User: The target is the RNA-binding protein KhpA from Chloroflexota. How does this antibody Fv sit on it?

Target: MERIQEFVEYIVKSLVSDHEHVLINVSEEHNTVRVNVNVAQEDIGRVIGRKGRTVNSIRSLLRVLGAESGMRVELDIE

Starting design: VH: QVQLQQSDAELVKPGASVKISCKASGYNFTRYYIHWVKQKPEQGLEWIGYITMSSGRAKYNEKFKGKATLTADKSSSTAYMQLNSLTSEDSAVYFCKMYPPQYWGQGTTLTVSS VL: DIVMTQSQKFMSTSLGNRVSVTCKASQNVFSSLAWFQQKPGQSPKTLIYSAKKRKSGVPDRFTGSGSGTDFTLTINNVQSEDLAEYFCQQGFSPPETFGGGTKLEIK

Co-folded model of the target and the binder:
Amino acid sequence: MERIQEFVEYIVKSLVSDHEHVLINVSEEHNTVRVNVNVAQEDIGRVIGRKGRTVNSIRSLLRVLGAESGMRVELDIE
Amino acid sequence: QVQLQQSDAELVKPGASVKISCKASGYNFTRYYIHWVKQKPEQGLEWIGYITMSSGRAKYNEKFKGKATLTADKSSSTAYMQLNSLTSEDSAVYFCKMYPPQYWGQGTTLTVSS
Amino acid sequence: DIVMTQSQKFMSTSLGNRVSVTCKASQNVFSSLAWFQQKPGQSPKTLIYSAKKRKSGVPDRFTGSGSGTDFTLTINNVQSEDLAEYFCQQGFSPPETFGGGTKLEIK
């Protein structure tokens, strides 16, 4: 769980212009790790990327990280 | 207006533990971090770590692992830092800082004296 | 650890002048850089966040610039209340390290 938050935090902080409004909240229930990412409105597009390619790449890497711990990882951008 | 109120100054003996509190008021959201910072005049500012108030999860500067323990009481909007096995090197002013948005507590002076 | 270097430990100036406080990171911190003001016996006060964004209530004579590794806090039209120490801090990668500080003296 710490590795997942560190990974998402690093990537999101690298993509946004308004660092002040970045908040990463990670929770676990059953075998699912839920990662909730808040960013400033102007930064949502940077995190999602063209046709969702950036956020889906992040999800793909999170899937690998979760699988090594037997956990499903879900990512929400708000 | 958002305010972070820290607990009063402490004078303690070496080897003891202390628990410093940081209470947030005037802010209705629970999604923020509380960061802790140590300040000694000759060493400047050192980042100790943060706690995520909504989850209670903490991240530590490796230098302070084993020295500091961060906890949170979400229902009272209060974060705590416990410092263990105190020595004179732990004498400092300790600040809490909310993020986001950024607000600083007033500081808590810890004096470790035999 | 990312080392934050403020090469100017002390600066002296006169009222109305313009001063620049510099901060250099040992590796890329993007725009994850904040500037704080601290007066003797007080807690720090946030002036600038995200390298260039001024916090609400901070006079517009304080401006931040830079990105990546090189950052500057500029104080235009220095006032007597600007007598303080100024610190930078990177928020990109834990530990979220501080610069050593720059003390501004007003003649």

Model: All structures and outcomes here are computed, not measured. Numbering is sequential along each chain; H: and L: mark the antibody's heavy and light chains, and unprefixed residues are the target's.

The heavy chain covers a strand around Leu23 and reaches a helix at Glu2, Gln5 and Glu6. The light chain meets Tyr10, Lys13 and Ser14. Both grip the loop containing His19 and Glu20.

User: Is binding preserved with H:Tyr50Leu, L:Ser50Tyr and L:Phe92Leu?

Model: No, predicted binding is greatly reduced, and no reliable pose emerges. Leucine cannot make H:Tyr50's hydrogen bond to Gln5, and tyrosine may crowd the spot where L:Ser50 bonds to the His19 and Glu20 backbone. The three effects cannot be separated.

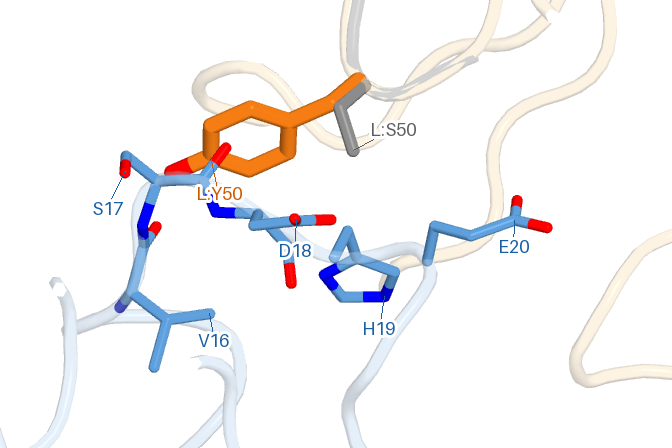
L:Ser50Tyr overlaid on the earlier pose near Asp18, His19 and Glu20, with the old side chain gray, the new orange and the target blue. In every panel, a dashed line is a polar contact in that particular model; the description keeps to bonds found in a majority of the models.

User: Tag L:Ser32Ala as better, worse or a tie.

Model: Better, by prediction, so it becomes the incumbent. This CDR-L1 residue gives up a hydrogen bond to His19 but still packs against it. Perhaps a methyl group suits the ring better than a hydroxyl that must shed water.

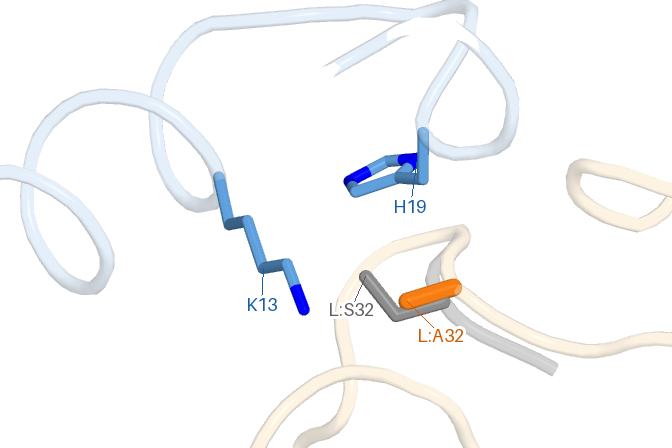
L:Ser32Ala beside Lys13 and His19.

User: With H:Arg31Asn, L:Phe30Tyr and L:Ala32Gln, is binding tighter or looser than the incumbent's?

Model: Much looser, the prediction says, with no dependable pose. Asparagine cannot keep H:Arg31's salt bridge to Glu78, and glutamine may be too large where alanine rests on His19.

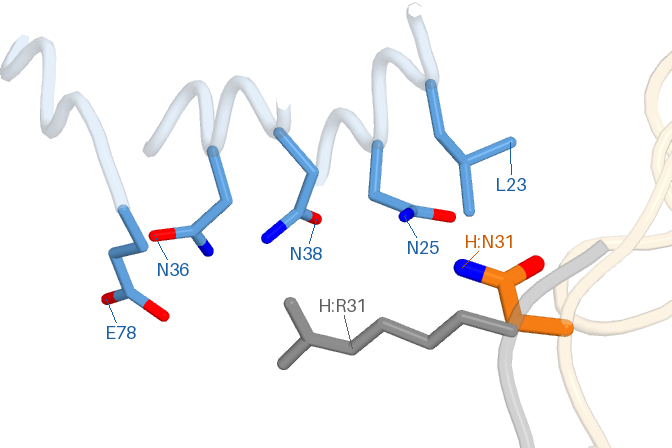
H:Arg31Asn near Leu23, Asn38 and Glu78.

User: Would you expect L:Phe92Arg to destabilise the complex?

Model: Yes, the complex is likely destabilised severely, and its pose becomes uncertain. In CDR-L3, the phenylalanine lies against Tyr10 and Lys13. Arginine probably fails by replacing that nonpolar ring with a positive charge beside a lysine.

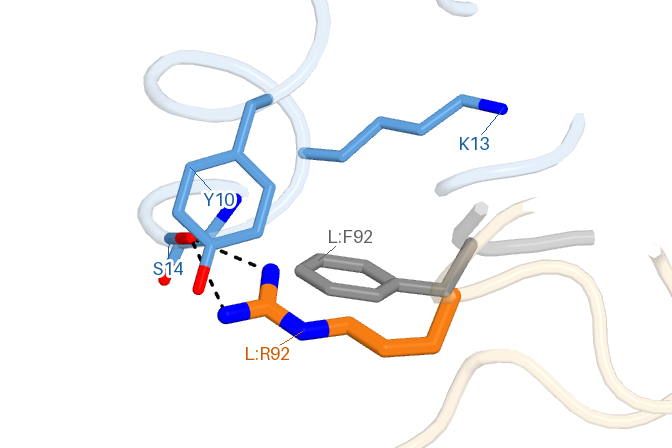
L:Phe92Arg near Tyr10, Lys13 and Ser14.

User: Do H:Tyr33Pro, H:Tyr99Asp and L:Phe92Tyr push affinity up or down?

Model: Predicted affinity goes far down, without a trustworthy pose. H:Tyr33 packs against Leu23 and bonds to the Ile24 backbone, a reach proline lacks. Aspartate at H:99 may also repel Glu20, so the milder L:92 substitution cannot be judged.

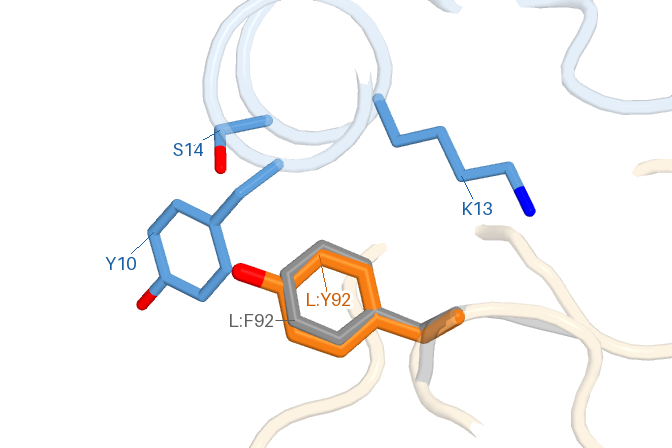
L:Phe92Tyr overlaid on the earlier pose near Tyr10 and Lys13.

User: Verdict on H:Ser54Asp, H:Tyr99Asn and L:Glu96Pro?

Model: Strongly detrimental in the prediction, which finds no convincing arrangement. The incumbent bonds to Asn25 through H:Ser54, and to the His19 and Glu20 backbone through H:Tyr99. Asparagine may fall short of that loop, while proline could distort CDR-L3.

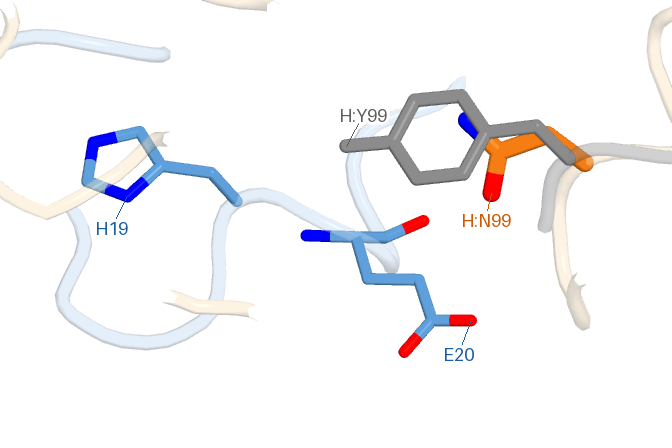
H:Tyr99Asn near His19 and Glu20.

User: Does binding survive H:Tyr33Asp, L:Ser31Gly and L:Ser50Gly?

Model: No, modelled binding drops sharply and the placement is unreliable. Aspartate puts a charge where a ring covers Leu23, and glycine removes the L:Ser50 hydroxyl that bonds to the His19 backbone. Either could contribute.

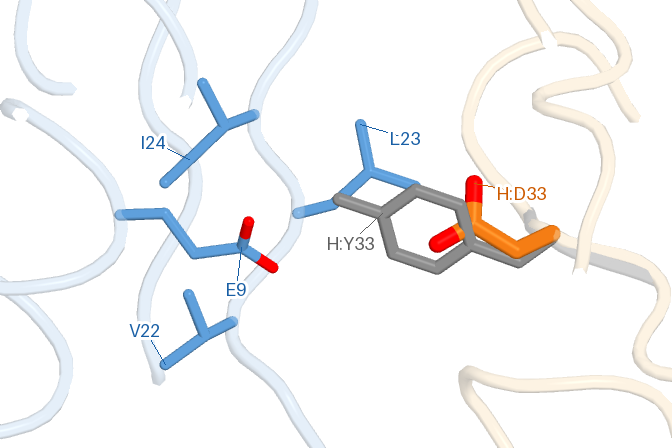
H:Tyr33Asp overlaid on the earlier pose near Glu9, Leu23 and Ile24.

User: Better, worse or a tie for H:Pro101His?

Model: Worse, as predicted. The CDR-H3 proline only grazes Glu20, whereas histidine bonds to it through its own backbone and packs against His21. These added contacts do not explain the decline.

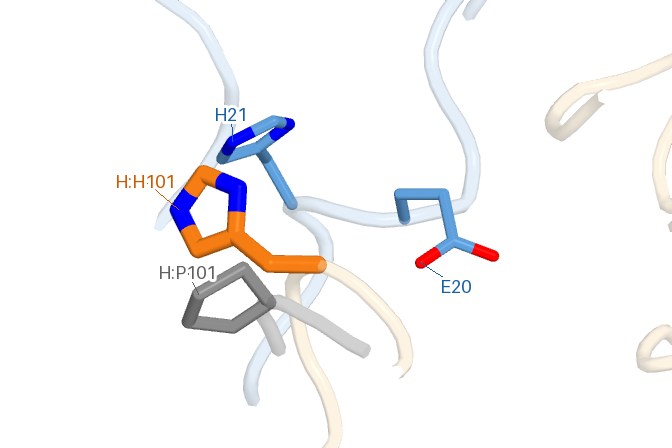
H:Pro101His beside Glu20 and His21.

User: Tighter or looser with H:Pro100Ala, L:Ser50Lys and L:Gly91Glu?

Model: Far looser by prediction, and no pose is credible. H:Pro100 nestles against Glu20, His21 and Leu23, and alanine offers less surface. L:Gly91 bonds to Lys13 through its backbone, possibly leaving little room for a side chain.

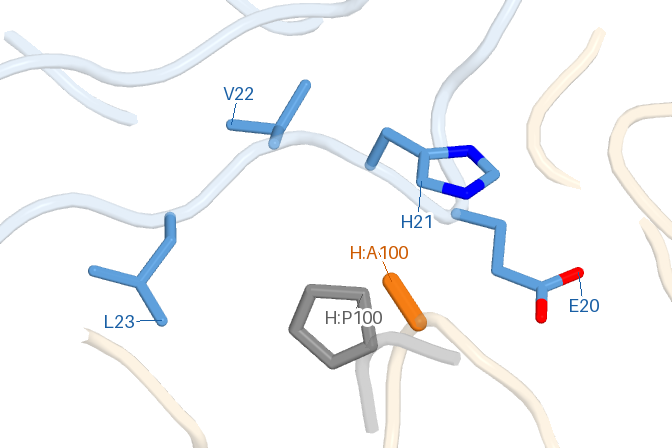
H:Pro100Ala overlaid on the earlier pose near Glu20, His21 and Leu23.

User: Would H:Arg31Lys, H:Arg57Tyr and L:Phe30Arg destabilise the complex?

Model: No, it is likely stabilised, and this design becomes the incumbent. H:Tyr57 lies along the helix at Glu2 and Gln5, where arginine packed against Met1. H:Lys31 keeps the Leu23 contact, trading links to Asn38 and Glu78 for a backbone hydrogen bond to Asn25. L:Arg30 only brushes the target, losing the packing against Ser14. The new ring may help, but no substitution is isolated.

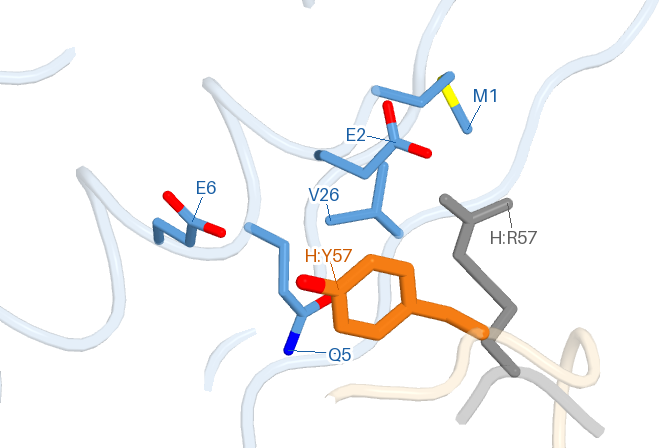
H:Arg57Tyr near Met1, Glu2 and Gln5.

User: Does H:Thr52Asn move affinity up or down?

Model: Down, according to the model. The CDR-H2 threonine hardly meets the target, while asparagine bonds to Asn25 and the Ile24 backbone. However, H:Lys31, H:Tyr32 and H:Ser54 lose contacts with that strand, so the new bonds may come at their neighbours' expense.

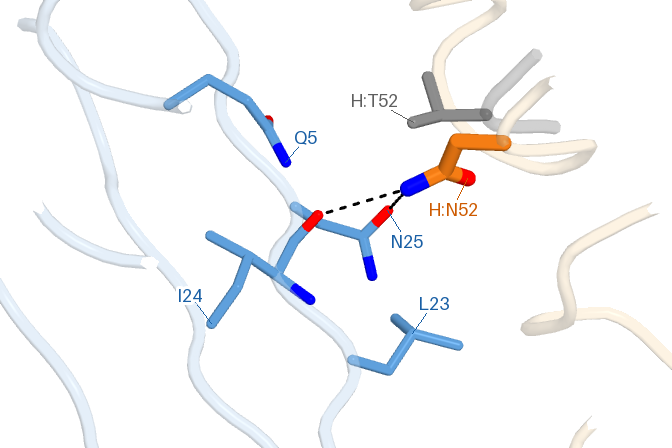
H:Thr52Asn beside Ile24 and Asn25.

User: Your verdict on H:Thr52Ser, H:Ser54Ala and L:Lys53Leu?

Model: Predicted to be highly detrimental. H:Ser52 gains a hydrogen bond to Asn25 as H:Ala54 loses one. Leucine forfeits L:Lys53's salt bridges to Asp18 and Glu42, a plausible cost at this acidic patch.

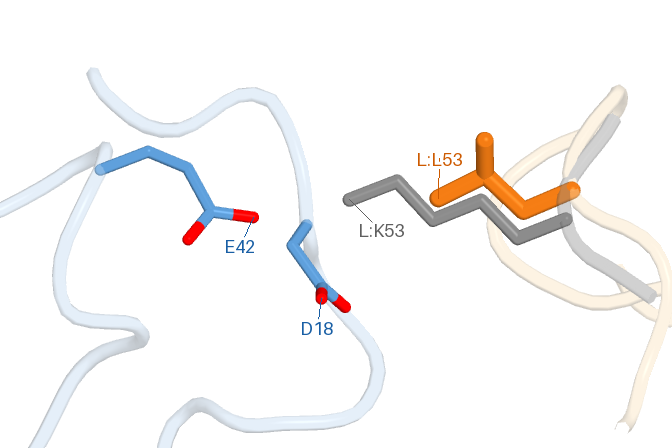
L:Lys53Leu near Asp18 and Glu42.

User: Is binding maintained with H:Tyr50Phe, H:Ser55Gly and L:Ser50Pro?

Model: No, computed binding is much weaker, with the pose unresolved. Each substitution removes a hydroxyl from a hydrogen-bonding residue: H:Tyr50 reaches Glu9, H:Ser55 the Val26 backbone, and L:Ser50 both Asp18 and the His19 backbone.

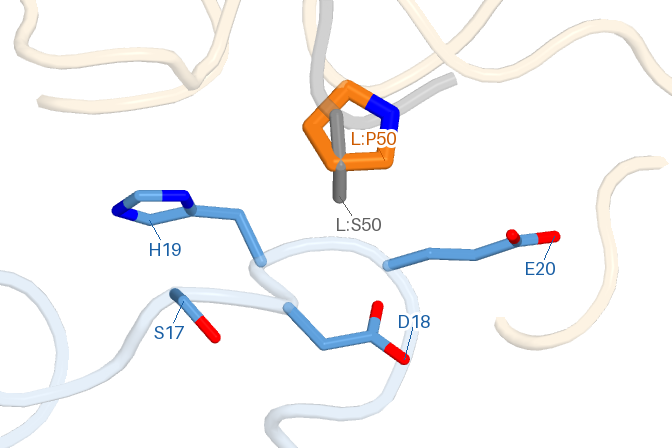
L:Ser50Pro near Asp18, His19 and Glu20.

User: How would you tag L:Glu96Tyr?

Model: Far worse, by prediction. Glutamate just skims Lys13, while tyrosine bonds to Glu9. H:Tyr99 gains bonds to the target loop, and contacts with Leu23 and Asn25 are lost elsewhere. This exchange does not clearly explain so large a drop.

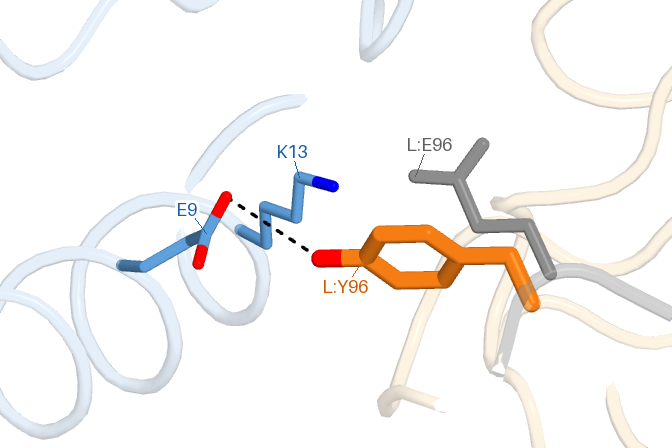
L:Glu96Tyr near Glu9 and Lys13.

User: Do H:Tyr50Thr, H:Ser54Gln and H:Tyr99Phe tighten or loosen binding?

Model: They are expected to loosen it greatly. H:Thr50 loses Glu9, although H:Tyr33 and H:Lys59 pick it up. H:Gln54 touches Asn25 without serine's hydrogen bond, and H:Phe99 still rests on Glu20. The lost polar contacts may matter.

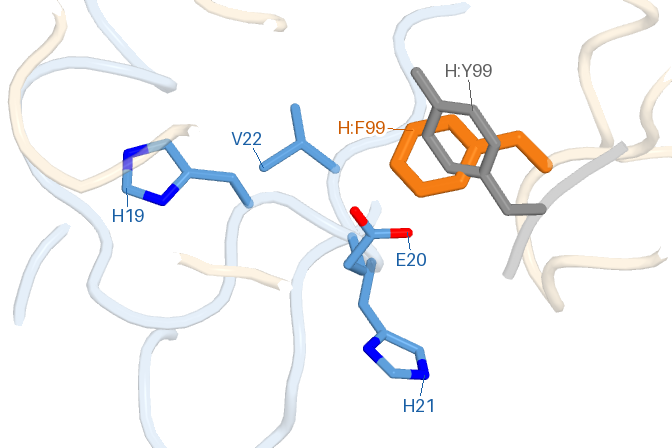
H:Tyr99Phe near His19, Glu20 and Val22.

User: Should H:Tyr32Leu, L:Ser31Asn and L:Phe92Ile destabilise the complex?

Model: Yes, probably by a lot. H:Leu32 scarcely reaches Leu23, which tyrosine packed against, and L:Asn31 makes only glancing contacts. L:Ile92 still meets Tyr10 and Lys13, so the contacts leave the size of the loss unexplained.

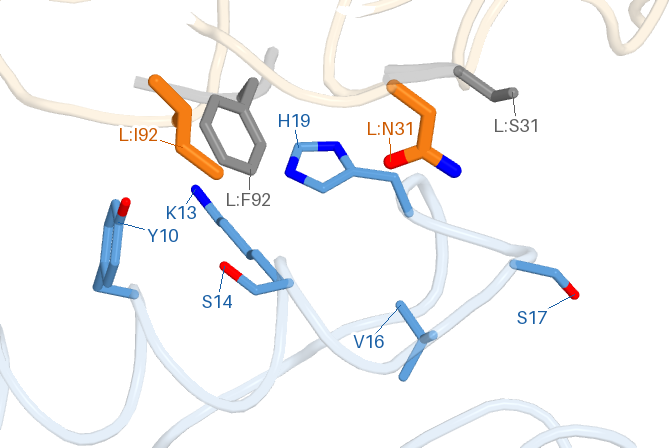
L:Phe92Ile and L:Ser31Asn near Tyr10, Lys13 and Ser17.

User: Up or down with H:Tyr99Gln, H:Pro101Gly and L:Glu96Tyr?

Model: Predicted affinity goes far up, making this the incumbent. H:Gln99 keeps the packing against Glu20, adds Leu23, and bonds to the Glu20 and Val22 backbone. H:Gly101 bonds to Glu20 through its own backbone. L:Tyr96 now bonds to Lys13, rather than Glu9 as it does alone, and H:Lys31 forms a salt bridge with Glu78. A slimmer, more flexible CDR-H3 may let the tyrosine fit, though the two heavy-chain effects cannot be separated.

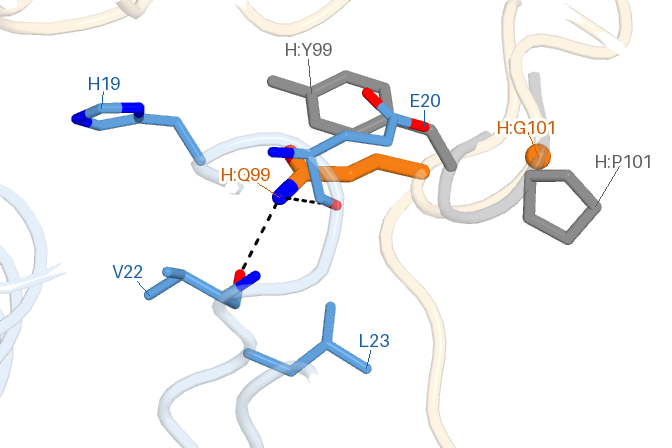
H:Tyr99Gln and H:Pro101Gly beside Glu20, Val22 and Leu23.

User: Which design is best overall?

Model: That one, with a confidently modelled interface and predicted binding far better than the start's. It carries H:Arg31Lys, H:Arg57Tyr, H:Tyr99Gln, H:Pro101Gly, L:Phe30Arg, L:Ser32Ala and L:Glu96Tyr.

Final design: VH: QVQLQQSDAELVKPGASVKISCKASGYNFTKYYIHWVKQKPEQGLEWIGYITMSSGYAKYNEKFKGKATLTADKSSSTAYMQLNSLTSEDSAVYFCKMQPGQYWGQGTTLTVSS VL: DIVMTQSQKFMSTSLGNRVSVTCKASQNVRSALAWFQQKPGQSPKTLIYSAKKRKSGVPDRFTGSGSGTDFTLTINNVQSEDLAEYFCQQGFSPPYTFGGGTKLEIK

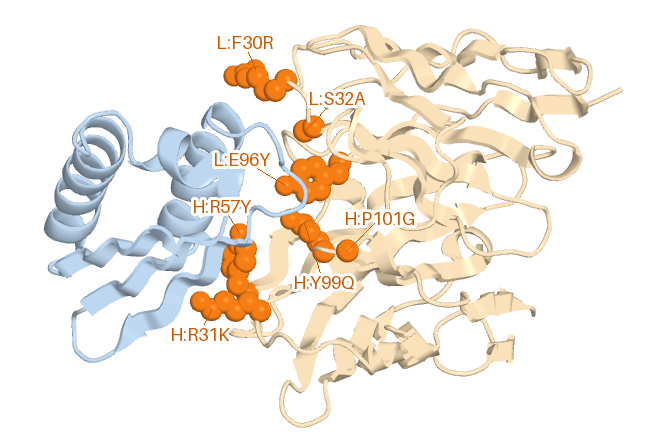
The final complex, with the target pale blue, the binder pale orange and the changed side chains as orange spheres.

User: What does this target want from a binder?

Model: The predictions favor a close polar grip on the Asp18 to Val22 loop: glutamine at H:99 with glycine at H:101, H:Gln102 on Glu20, and small residues at L:32 and L:50. H:Tyr33 and H:Pro100 cover Leu23, and H:Ser54 bonds to Asn25. Aromatics at H:50, H:57 and L:92 line the helix, while lysines at H:31, H:59 and L:53 meet acidic residues. Many of these preferences rest on grouped substitutions and remain tentative.

The predictions argue against arginine at L:92, histidine at H:101, asparagine at H:52, and tyrosine at L:96 without the accompanying CDR-H3 changes. An extra hydrogen bond alone does not ensure better predicted binding.